Designing an antibody against a Bacillaceae glutaredoxin family protein

The target is a glutaredoxin family protein from Bacillaceae.

Target sequence: MNIVVYSHSNCIYCNHQKQWMEENNIEFQEKDIKNDQESYMEFLKIKAPGTPFTIIKTKKTEHQIIGFNKEQLTKLLLQPNRMEQ

Starting antibody Fv: VH: EVQLVESGGGLVKPGGSLKLSCAASGFIFSRHYMSWVRQSPEKRLEWVAEVNRDGDEKYYPDTLTGRFTISRDNAKNTLYLEMTSLRSEDTAMYYCASGRRHFHYWGQGTLVTVSA VL: DIVMTQSPSSLAVSVGEKVTMSCRSSQSLFYESLQVERLAWFQQKPGQSPKMLIYWASKRASGVPDRFTGSGSGTDFTLTISSVQAEDLAVYYCKQSLNGYTFGGGTKLEIK

A model of the two together, with the target as the first chain:
């Protein structure tokens, strides 16, 4: 599973998403569209509608998440534990 | 209940080797970064090693080069620390800890004593 | 390397008193990417392993009583216990996580 987050530090929702990901032990590659020219050009090329923009690639699927959608990110990245016994 | 149980500590002479183990349960081990942290007799805490989820990236403090190797076996839910060329200053309680940046779970420790 | 310095090395207070202790880093711990301070506080009671109290300088870990407050930014950080209780007898450590991990030397809290 490969997780990329297009973000920048002046984006409040980006900061909240990255914080939530760290608290939940979710590893990701950040692509900083403000300070990294290559990341900015990628962001434009994929025509992302805004930040944060998250791409989750598995061997079989790709998911694109617009904004900090905690519910969708939870479903895709945090499987509930089975009945804890 | 999350449990981390260290073993393999003991008395060893300077220049000797030990391999520590940490058995994990109560959480999905393969989803967590794991670390070793040691505490000297003077109660000083020192991070020793970290390994990523898959075991293919390993991190050490610059001050501890070449003597310690962290590894993990996700099929056995076990973390390891291989220590070689041990010195008296390596005498410490060795803790297994889980998490990256945030050491959320800690074991009870295993004592390593390096003495002639 | 980031050096972490704690003060005082020890102190003793009565139950109900307010305690403050200091942690200073040799460089800023601000992590711009997440807009957080990479500073945590740990409590180690006698005979126990460390337990995280505070992360990101001021956020309480789950289950930590609200009498524990972390504050500060940059290089200067404070842990405050607003009304000390007998079970707060411990050594308190700060830790940076900006570049590797470095613990401070600890502050031993004793109860008179």
């Amino acid at each position: 599973m490969n997780i990329v987050v297009y973000s920048h530090s002046n984006c409040i929702y980006c900061n909240h998403q990255k914080q939530w990901m760290e608290e939940n032990n979710i590893e990701f590659q950040e692509k900083d569209i403000k300070n990294d020219q290559e990341s900015y050009m990628e962001f434009l090329k994929i025509k992302a509608p805004g930040t944060p923009f998250t791409i989750i690639k598995t061997k079989k699927t790709e998911h694109q998440i617009i904004g900090f959608n905690k519910e969708q990110l939870t479903k895709l990245l945090l499987q509930p534990n089975r009945m804890e016994q | 209940e999350v449990q981390l149980v260290e073993s393999g500590g003991g008395l060893v002479k300077p220049g000797g080797s030990l391999k520590l183990s940490c058995a994990a349960s109560g959480f999905i081990f393969s989803r967590h970064y794991m670390s070793w942290v040691r505490q000297s007799p003077e109660k000083r805490l020192e991070w020793v090693a970290e390994v990523n989820r898959d075991g293919d990236e390993k991190y050490y403090p610059d001050t501890l080069t070449g003597r310690f190797t962290i590894s993990r076996d996700n099929a056995k839910n076990t973390l390891y620390l291989e220590m070689t060329s041990l010195r008296s200053e390596d005498t410490a309680m060795y803790y297994c800890a889980s998490g990256r940046r945030h050491f959320h779970y800690w074991g009870q420790g295993t004592l390593v004593t390096v003495s002639a | 390397d980031i050096v972490m310095t704690q003060s005082p090395s020890s102190l003793a207070v009565s139950v109900g008193e307010k305690v403050t202790m200091s942690c200073r880093s040799s460089q800023s711990l601000f992590y711009e990417s997440l807009q957080v301070e990479r500073l945590a506080w740990f409590q180690q009671k006698p005979g126990q392993s460390p337990k995280m109290l505070i992360y990101w300088a001021s956020k309480r870990a789950s289950g930590v009583p609200d009498r524990f407050t972390g504050s500060g930014s940059g290089t200067d950080f404070t842990l405050t216990i607003s009304s000390v209780q007998a079970e707060d007898l411990a050594v308190y450590y700060c830790k940076q996580s900006l570049n590797g991990y470095t613990f401070g030397g600890g502050t031993k809290l004793e109860i008179k």

All structures and binding effects here are computed predictions, so experimental measurements might tell a different story.

The first design puts arginine in place of H:Tyr33, and predicted affinity increases. (H: and L: mark the antibody's heavy and light chains, target residues have no prefix, and each chain is numbered sequentially.) The tyrosine, in CDR-H1, rests against Glu27 in a target loop and hydrogen bonds to it. Arginine keeps the packing and forms a salt bridge, which probably suits the negatively charged carboxylate better. This design becomes the baseline, on which the next is built and against which it is judged.

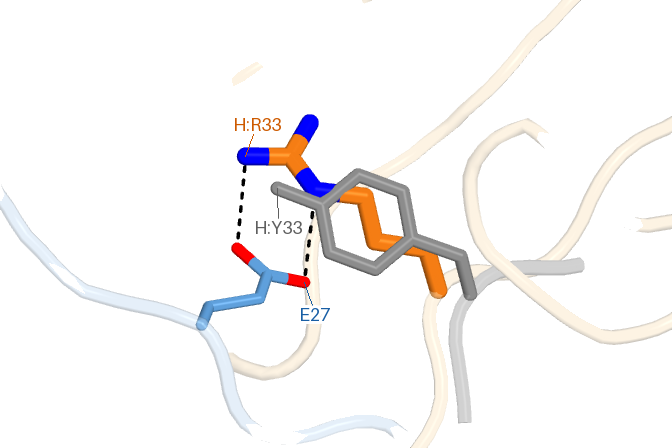
Arginine in place of H:Tyr33 beside Glu27, with the old side chain in gray, the new one in orange and the target in blue. These views use one predicted model apiece and draw its polar contacts as dashes; some don't hold up in repeat predictions, and the text doesn't count them.

With tyrosine in place of H:Arg101, in CDR-H3, the modelled interface improves. The arginine only grazes Glu22, on a target helix, whereas tyrosine settles against it. A flat, rigid ring may give the glutamate a better surface to lie on than a flexible chain does, even an oppositely charged one. The mutation is carried forward.

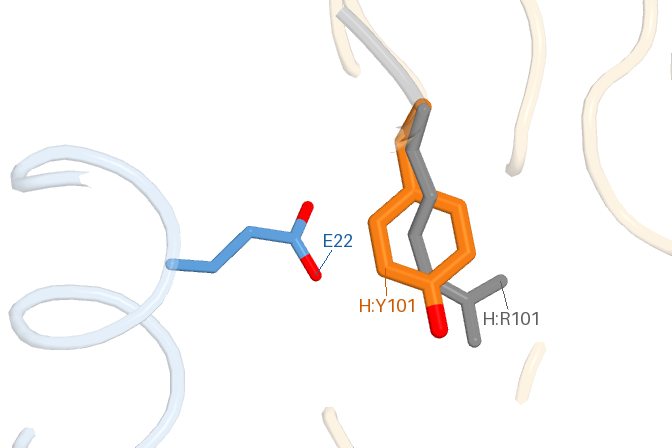
Tyrosine in place of H:Arg101, next to the target's Glu22.

Next come aspartate in place of L:Glu32, in CDR-L1, and leucine in place of the framework residue L:Tyr55. Predicted affinity decreases sharply. Either acid only brushes Ser9, but leucine gives up the tyrosine's packing and hydrogen bond with Glu23. Contacts shift elsewhere too: the heavy chain gains hydrogen bonds to the target backbone, while H:Arg100 loses its salt bridge to Glu27. The missing ring and hydroxyl are the likelier cause, though this pair cannot separate the mutations. Neither is kept.

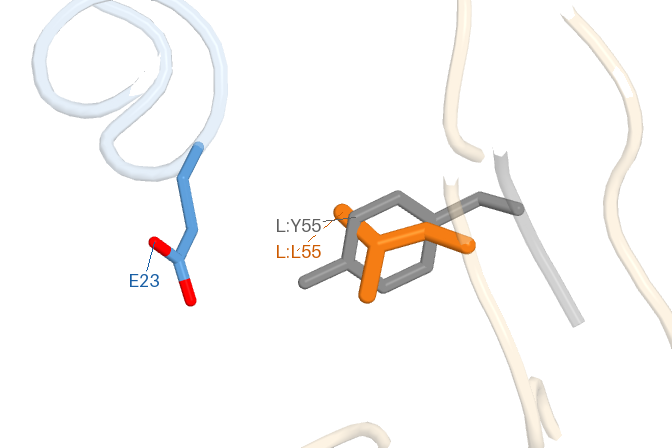
Leucine in place of L:Tyr55, with the target's Glu23.

Histidine in place of H:Arg33 makes the modelled interface deteriorate. Like the original tyrosine, histidine touches Glu27 and hydrogen bonds to it, but it is shorter than arginine and mostly neutral, and the salt bridge disappears. L:Ser33 also loses a hydrogen bond to Lys18. Arginine stays.

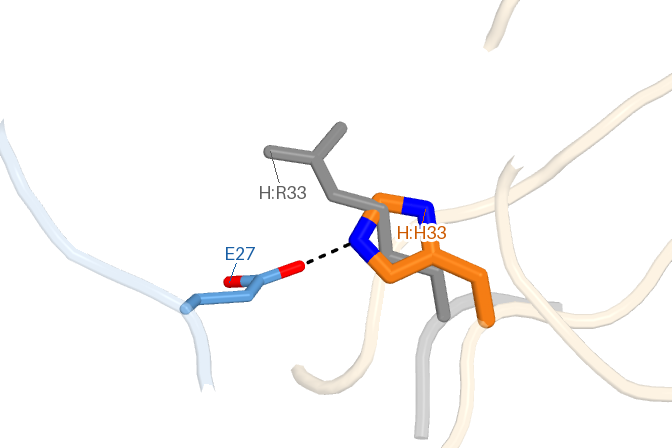
Histidine in place of H:Arg33, beside the target's Glu27.

When lysine goes in place of H:Arg33, predicted affinity decreases greatly. No reliable binding arrangement emerges, so there are no new contacts to explain the result. Since lysine is also positive, charge alone seems insufficient here. The baseline's arginine may owe its advantage at Glu27 to its reach and its flat guanidinium group.

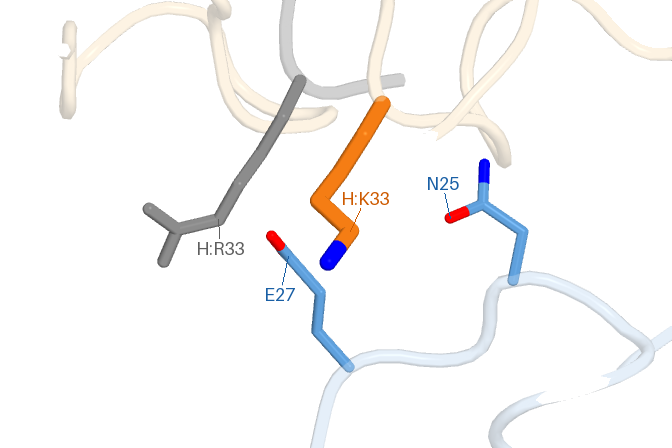
Lysine in place of H:Arg33, with the target's Asn25 and Glu27.

In CDR-L1, tyrosine in place of L:Leu34 improves the modelled interface. Leucine lies against Lys18, Gln19 and Glu22 on the helix and has a backbone hydrogen bond to Gln19. Tyrosine preserves all of this, extends its packing to Asn15, Phe28 and Glu30, and hydrogen bonds to Glu22. Nearby, L:Tyr31 gains a hydrogen bond to Glu30. A large ring with a polar tip appears well suited to spanning the helix and the segment beside it. This is the new baseline.

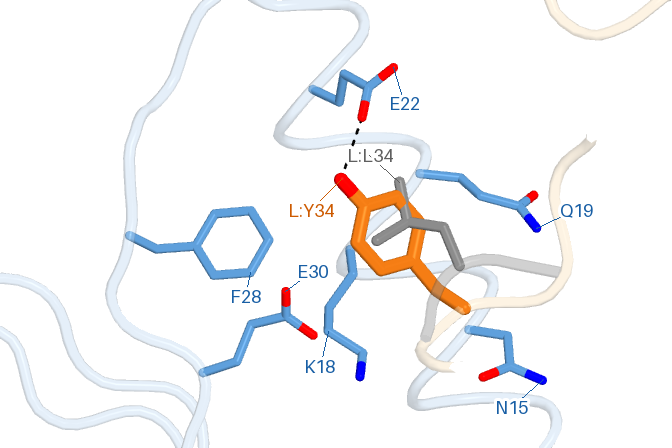
Tyrosine in place of L:Leu34, among the target's Asn15, Lys18, Gln19, Glu22, Phe28 and Glu30.

Phenylalanine in place of H:His32, together with valine in place of L:Tyr34, brings a large decrease in predicted affinity. In CDR-H1, phenylalanine still touches Asn25 but cannot make the histidine's hydrogen bond to it. The small valine reaches only Lys18 and Gln19, and neighbouring hydrogen bonds from L:Tyr31 and L:Ser33 are lost. Both mutations remove interactions, so either could contribute, and both are dropped.

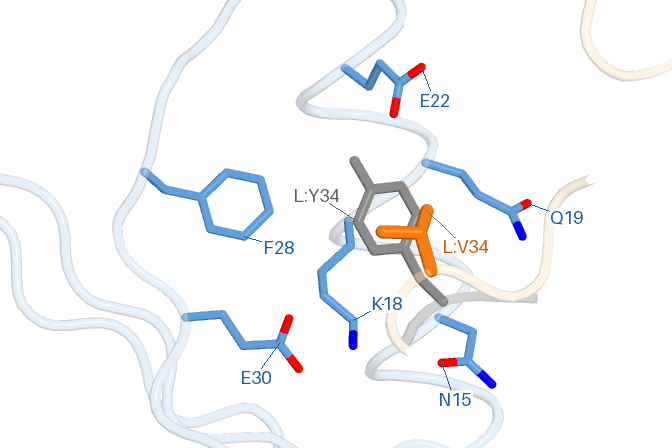
Valine in place of L:Tyr34, with the target's Asn15, Lys18, Gln19, Glu22, Phe28 and Glu30.

With asparagine in place of H:Arg33, the modelled interface deteriorates badly. Short and neutral, asparagine hardly reaches Glu27, forfeiting both the packing and the salt bridge. In the light chain, L:Tyr34 comes away from Asn15 and Gln19, and L:Tyr31 loses its bond to Glu30. This suggests that the arginine, which is retained, helps seat the antibody as a whole.

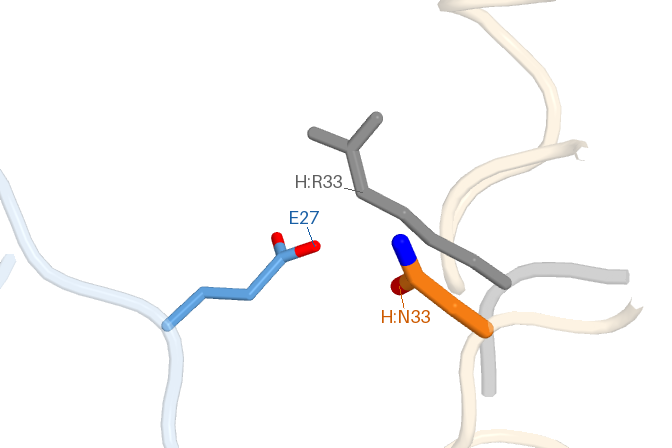
Asparagine in place of H:Arg33, shown with the target's Glu27.

Leucine in place of L:Ser33, in CDR-L1, decreases predicted affinity steeply. The backbone hydrogen bond to Lys18 survives, but leucine has no hydroxyl to reproduce serine's side-chain bonds to Lys18 and Glu30. The adjacent L:Tyr34 also loses some packing and its bond to Glu22. A bulky hydrocarbon seems a poor match for these charged partners, and serine remains.

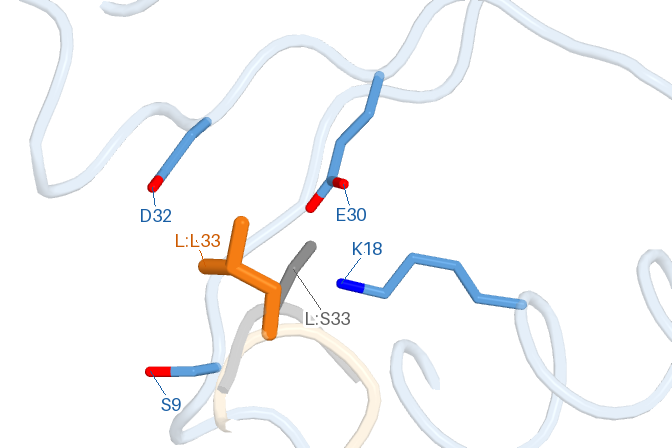
Leucine in place of L:Ser33, with the target's Ser9, Lys18, Glu30 and Asp32.

Another design combines aspartate in place of L:Tyr34 with arginine in place of L:Trp56, in CDR-L2, and the modelled interface deteriorates severely. In the baseline both rings lie on the helix, with tryptophan covering Gln19, Glu22 and Glu23. The variant cannot be placed on the target with confidence, so its contacts offer no explanation. Exchanging broad rings for charges, including an acid near Glu22 and Glu30, is a plausible cause. The baseline stands.

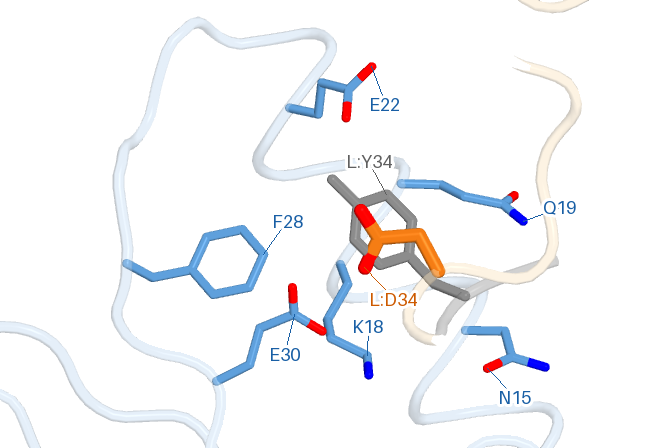
Aspartate in place of L:Tyr34, laid onto the baseline's pose, with the target's Asn15, Lys18, Gln19, Glu22, Phe28 and Glu30.

Lysine in place of L:Gln35, in CDR-L1, and leucine in place of L:Gly100, in CDR-L3, together increase predicted affinity. The contacts do not make clear why. Glutamine rests against Asn15, whereas lysine only skims Ser9, Asn15 and Gln19, and neither residue at the CDR-L3 position touches the target consistently. Elsewhere, H:Arg31 now lies against Arg82, adding packing but bringing like charges together. Neither mutation can be credited alone, and both join the baseline.

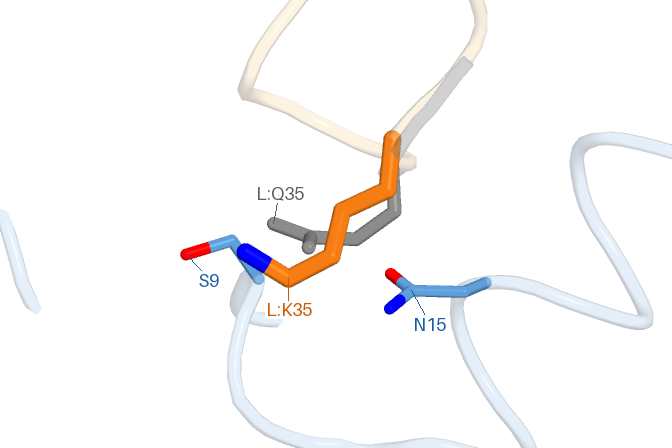
Lysine in place of L:Gln35, near the target's Ser9 and Asn15.

With tyrosine in place of H:His32 and histidine in place of L:Tyr34, the modelled interface deteriorates. The new heavy-chain tyrosine touches Asn25 without hydrogen bonding to it. The new light-chain histidine bonds to Glu22 and Glu30 and keeps the backbone bond to Gln19, but its smaller ring packs against Lys18 alone. L:Lys35 settles against Ser9 and Asn15, while L:Tyr31 loses its bond to Glu30. The gains apparently fail to offset the losses across the two sites, and the pair is set aside.

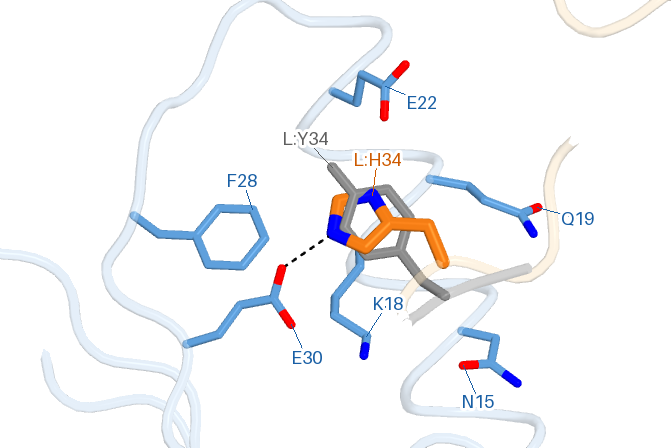
Histidine in place of L:Tyr34, among the target's Asn15, Lys18, Gln19, Glu22, Phe28 and Glu30.

Lysine in place of L:Tyr34 produces a large decrease in predicted affinity, with no dependable complex from which to read contacts. Glu22 and Glu30 might seem to invite a positive charge, but Lys18 is also close, and lysine lacks a broad face for packing. Either factor could matter. Tyrosine is kept.

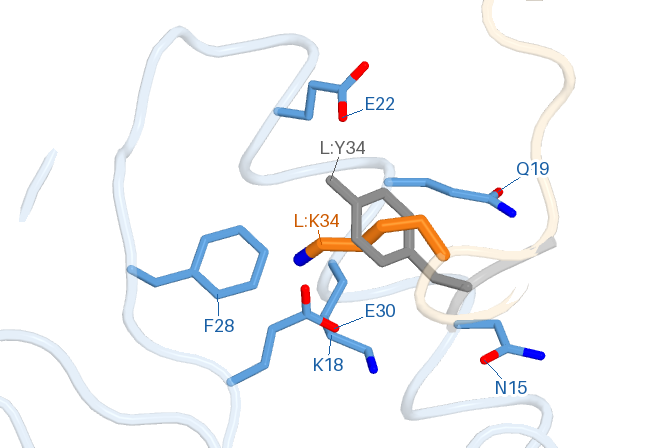
Lysine in place of L:Tyr34, laid onto the baseline's pose, with the target's Asn15, Lys18, Gln19, Glu22, Phe28 and Glu30.

Arginine in place of L:Trp56, now on its own, makes the modelled interface deteriorate sharply. Arginine still touches Gln19 and forms a salt bridge with Glu23, but the tryptophan's packing against Glu22 and Glu23 is gone, as is its hydrogen bond to Glu22. Meanwhile L:Lys59 loses its own salt bridge to Glu23. The design seems to sacrifice the ring merely to swap one salt bridge for another, and it is discarded.

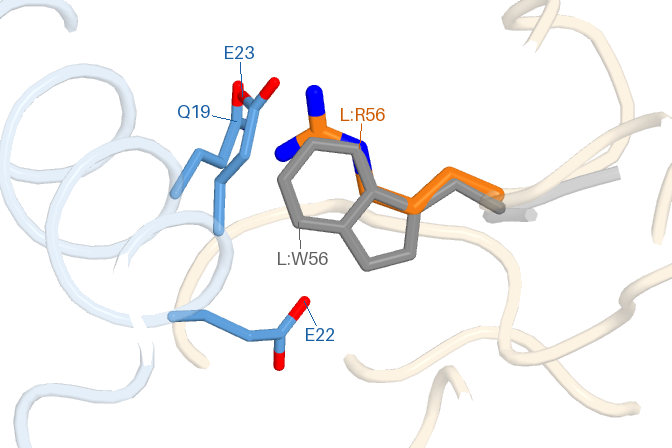
Arginine in place of L:Trp56, with the target's Gln19, Glu22 and Glu23.

Taken alone, aspartate in place of L:Glu32 leaves predicted affinity about the same. The shorter acid turns a glancing contact with Ser9 into a hydrogen bond, and L:Lys35 also meets Ser9, but H:Arg31 leaves Arg82 and H:Arg100 loses its packing against Glu27. The mutation is not adopted. Its neutrality here points to the loss of L:Tyr55 as the main problem in the earlier pair, although the baseline has changed since.

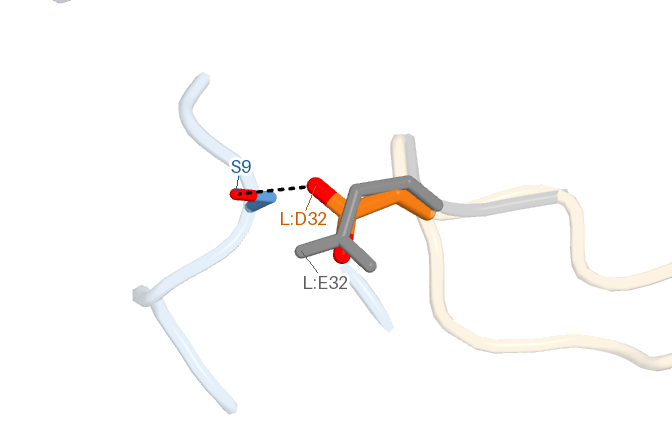
Aspartate in place of L:Glu32, beside the target's Ser9.

With serine in place of H:Arg31, in CDR-H1, the modelled interface holds roughly steady. The backbone hydrogen bond to Asn25 persists, while the packing against Arg82 goes, along with the close approach of positive charges. These effects may cancel, or both may be minor. The baseline keeps arginine.

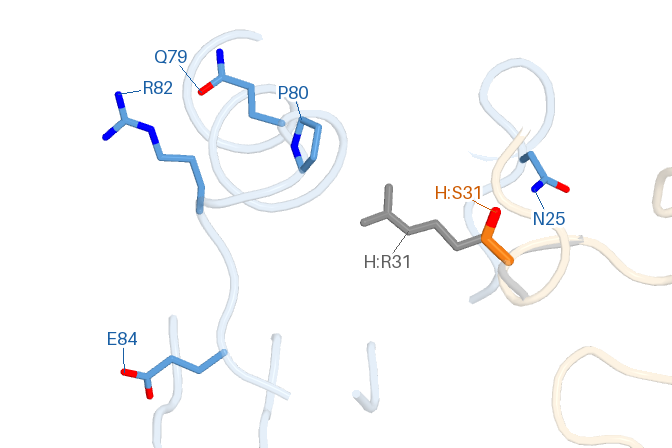
Serine in place of H:Arg31, with the target's Asn25, Gln79, Pro80, Arg82 and Glu84.

Glutamate in place of H:Arg31 leaves predicted affinity essentially unchanged. It keeps the backbone bond to Asn25 and replaces the like-charge pairing at Arg82 with a salt bridge, though H:Arg100 loses its packing against Glu27. Arg82 sits in a loop near the end of the target chain, where mobility and water could make an ion pair worth little. This mutation is not carried forward.

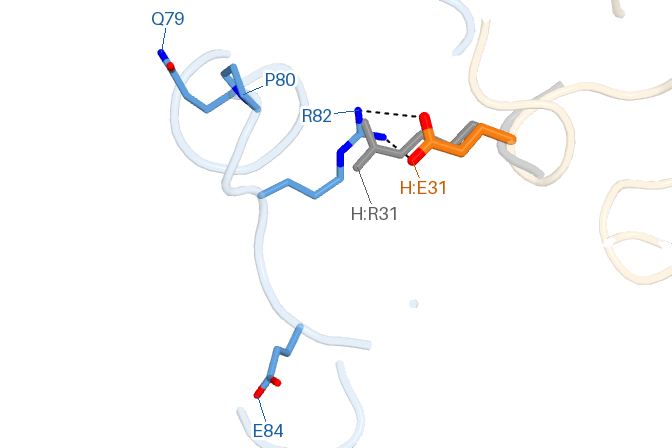
Glutamate in place of H:Arg31, with the target's Gln79, Pro80, Arg82 and Glu84.

Leucine in place of L:Tyr34 restores the starting residue, and predicted affinity decreases greatly. Leucine still lies against Lys18, Gln19 and Glu22, but it no longer reaches Asn15, Phe28 or Glu30, and the hydrogen bond to Glu22 disappears. So does the bond from L:Tyr31 to Glu30. These are the very contacts that arrived with tyrosine, which supports the idea that its reach and hydroxyl account for its advantage. Tyrosine stays.

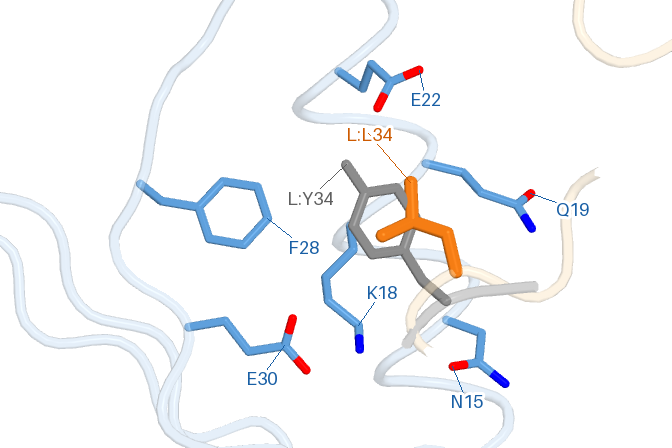
Leucine in place of L:Tyr34, among the target's Asn15, Lys18, Gln19, Glu22, Phe28 and Glu30.

The best design overall carries arginine in place of H:Tyr33, tyrosine in place of H:Arg101, tyrosine in place of L:Leu34, lysine in place of L:Gln35 and leucine in place of L:Gly100. Its predicted affinity increases greatly over the start, and its interface is modelled with confidence.

Final antibody Fv: VH: EVQLVESGGGLVKPGGSLKLSCAASGFIFSRHRMSWVRQSPEKRLEWVAEVNRDGDEKYYPDTLTGRFTISRDNAKNTLYLEMTSLRSEDTAMYYCASGRYHFHYWGQGTLVTVSA VL: DIVMTQSPSSLAVSVGEKVTMSCRSSQSLFYESYKVERLAWFQQKPGQSPKMLIYWASKRASGVPDRFTGSGSGTDFTLTISSVQAEDLAVYYCKQSLNLYTFGGGTKLEIK

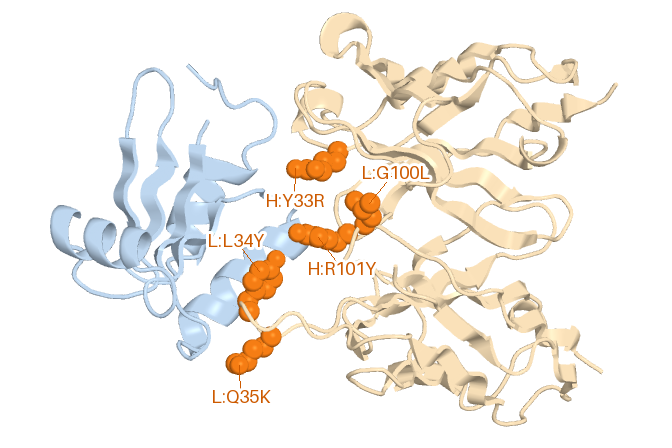
The whole final complex, with the target in pale blue, the antibody in pale orange and the side chains that differ from the start as orange spheres.

For this target, the predictions favor a binder that lays aromatic rings along the helix from Asn15 to Glu23 and meets Glu27 with arginine. The clearest preferences are for L:Tyr34 and L:Trp56, which combine broad packing with hydrogen bonds to Glu22, for H:Tyr101 against that same glutamate, and for H:Arg33 at Glu27. The small, polar L:Ser33 suits Lys18 and Glu30. L:Tyr55 and H:His32 also look worth keeping for their hydrogen bonds, and L:Lys35 with L:Leu100 is favored as a pair, though the evidence for all of these comes from combined mutations. H:Arg31 and L:Glu32 tolerate the replacements tried, with no clear gain.

The predictions argue against shrinking L:Tyr34, exchanging it or L:Trp56 for a charged side chain, putting hydrophobic bulk at L:Ser33, or replacing H:Arg33, even with lysine. Although the site is rich in glutamate, they favor side chains that fit its shape and hydrogen bond to it over those that simply bring positive charge.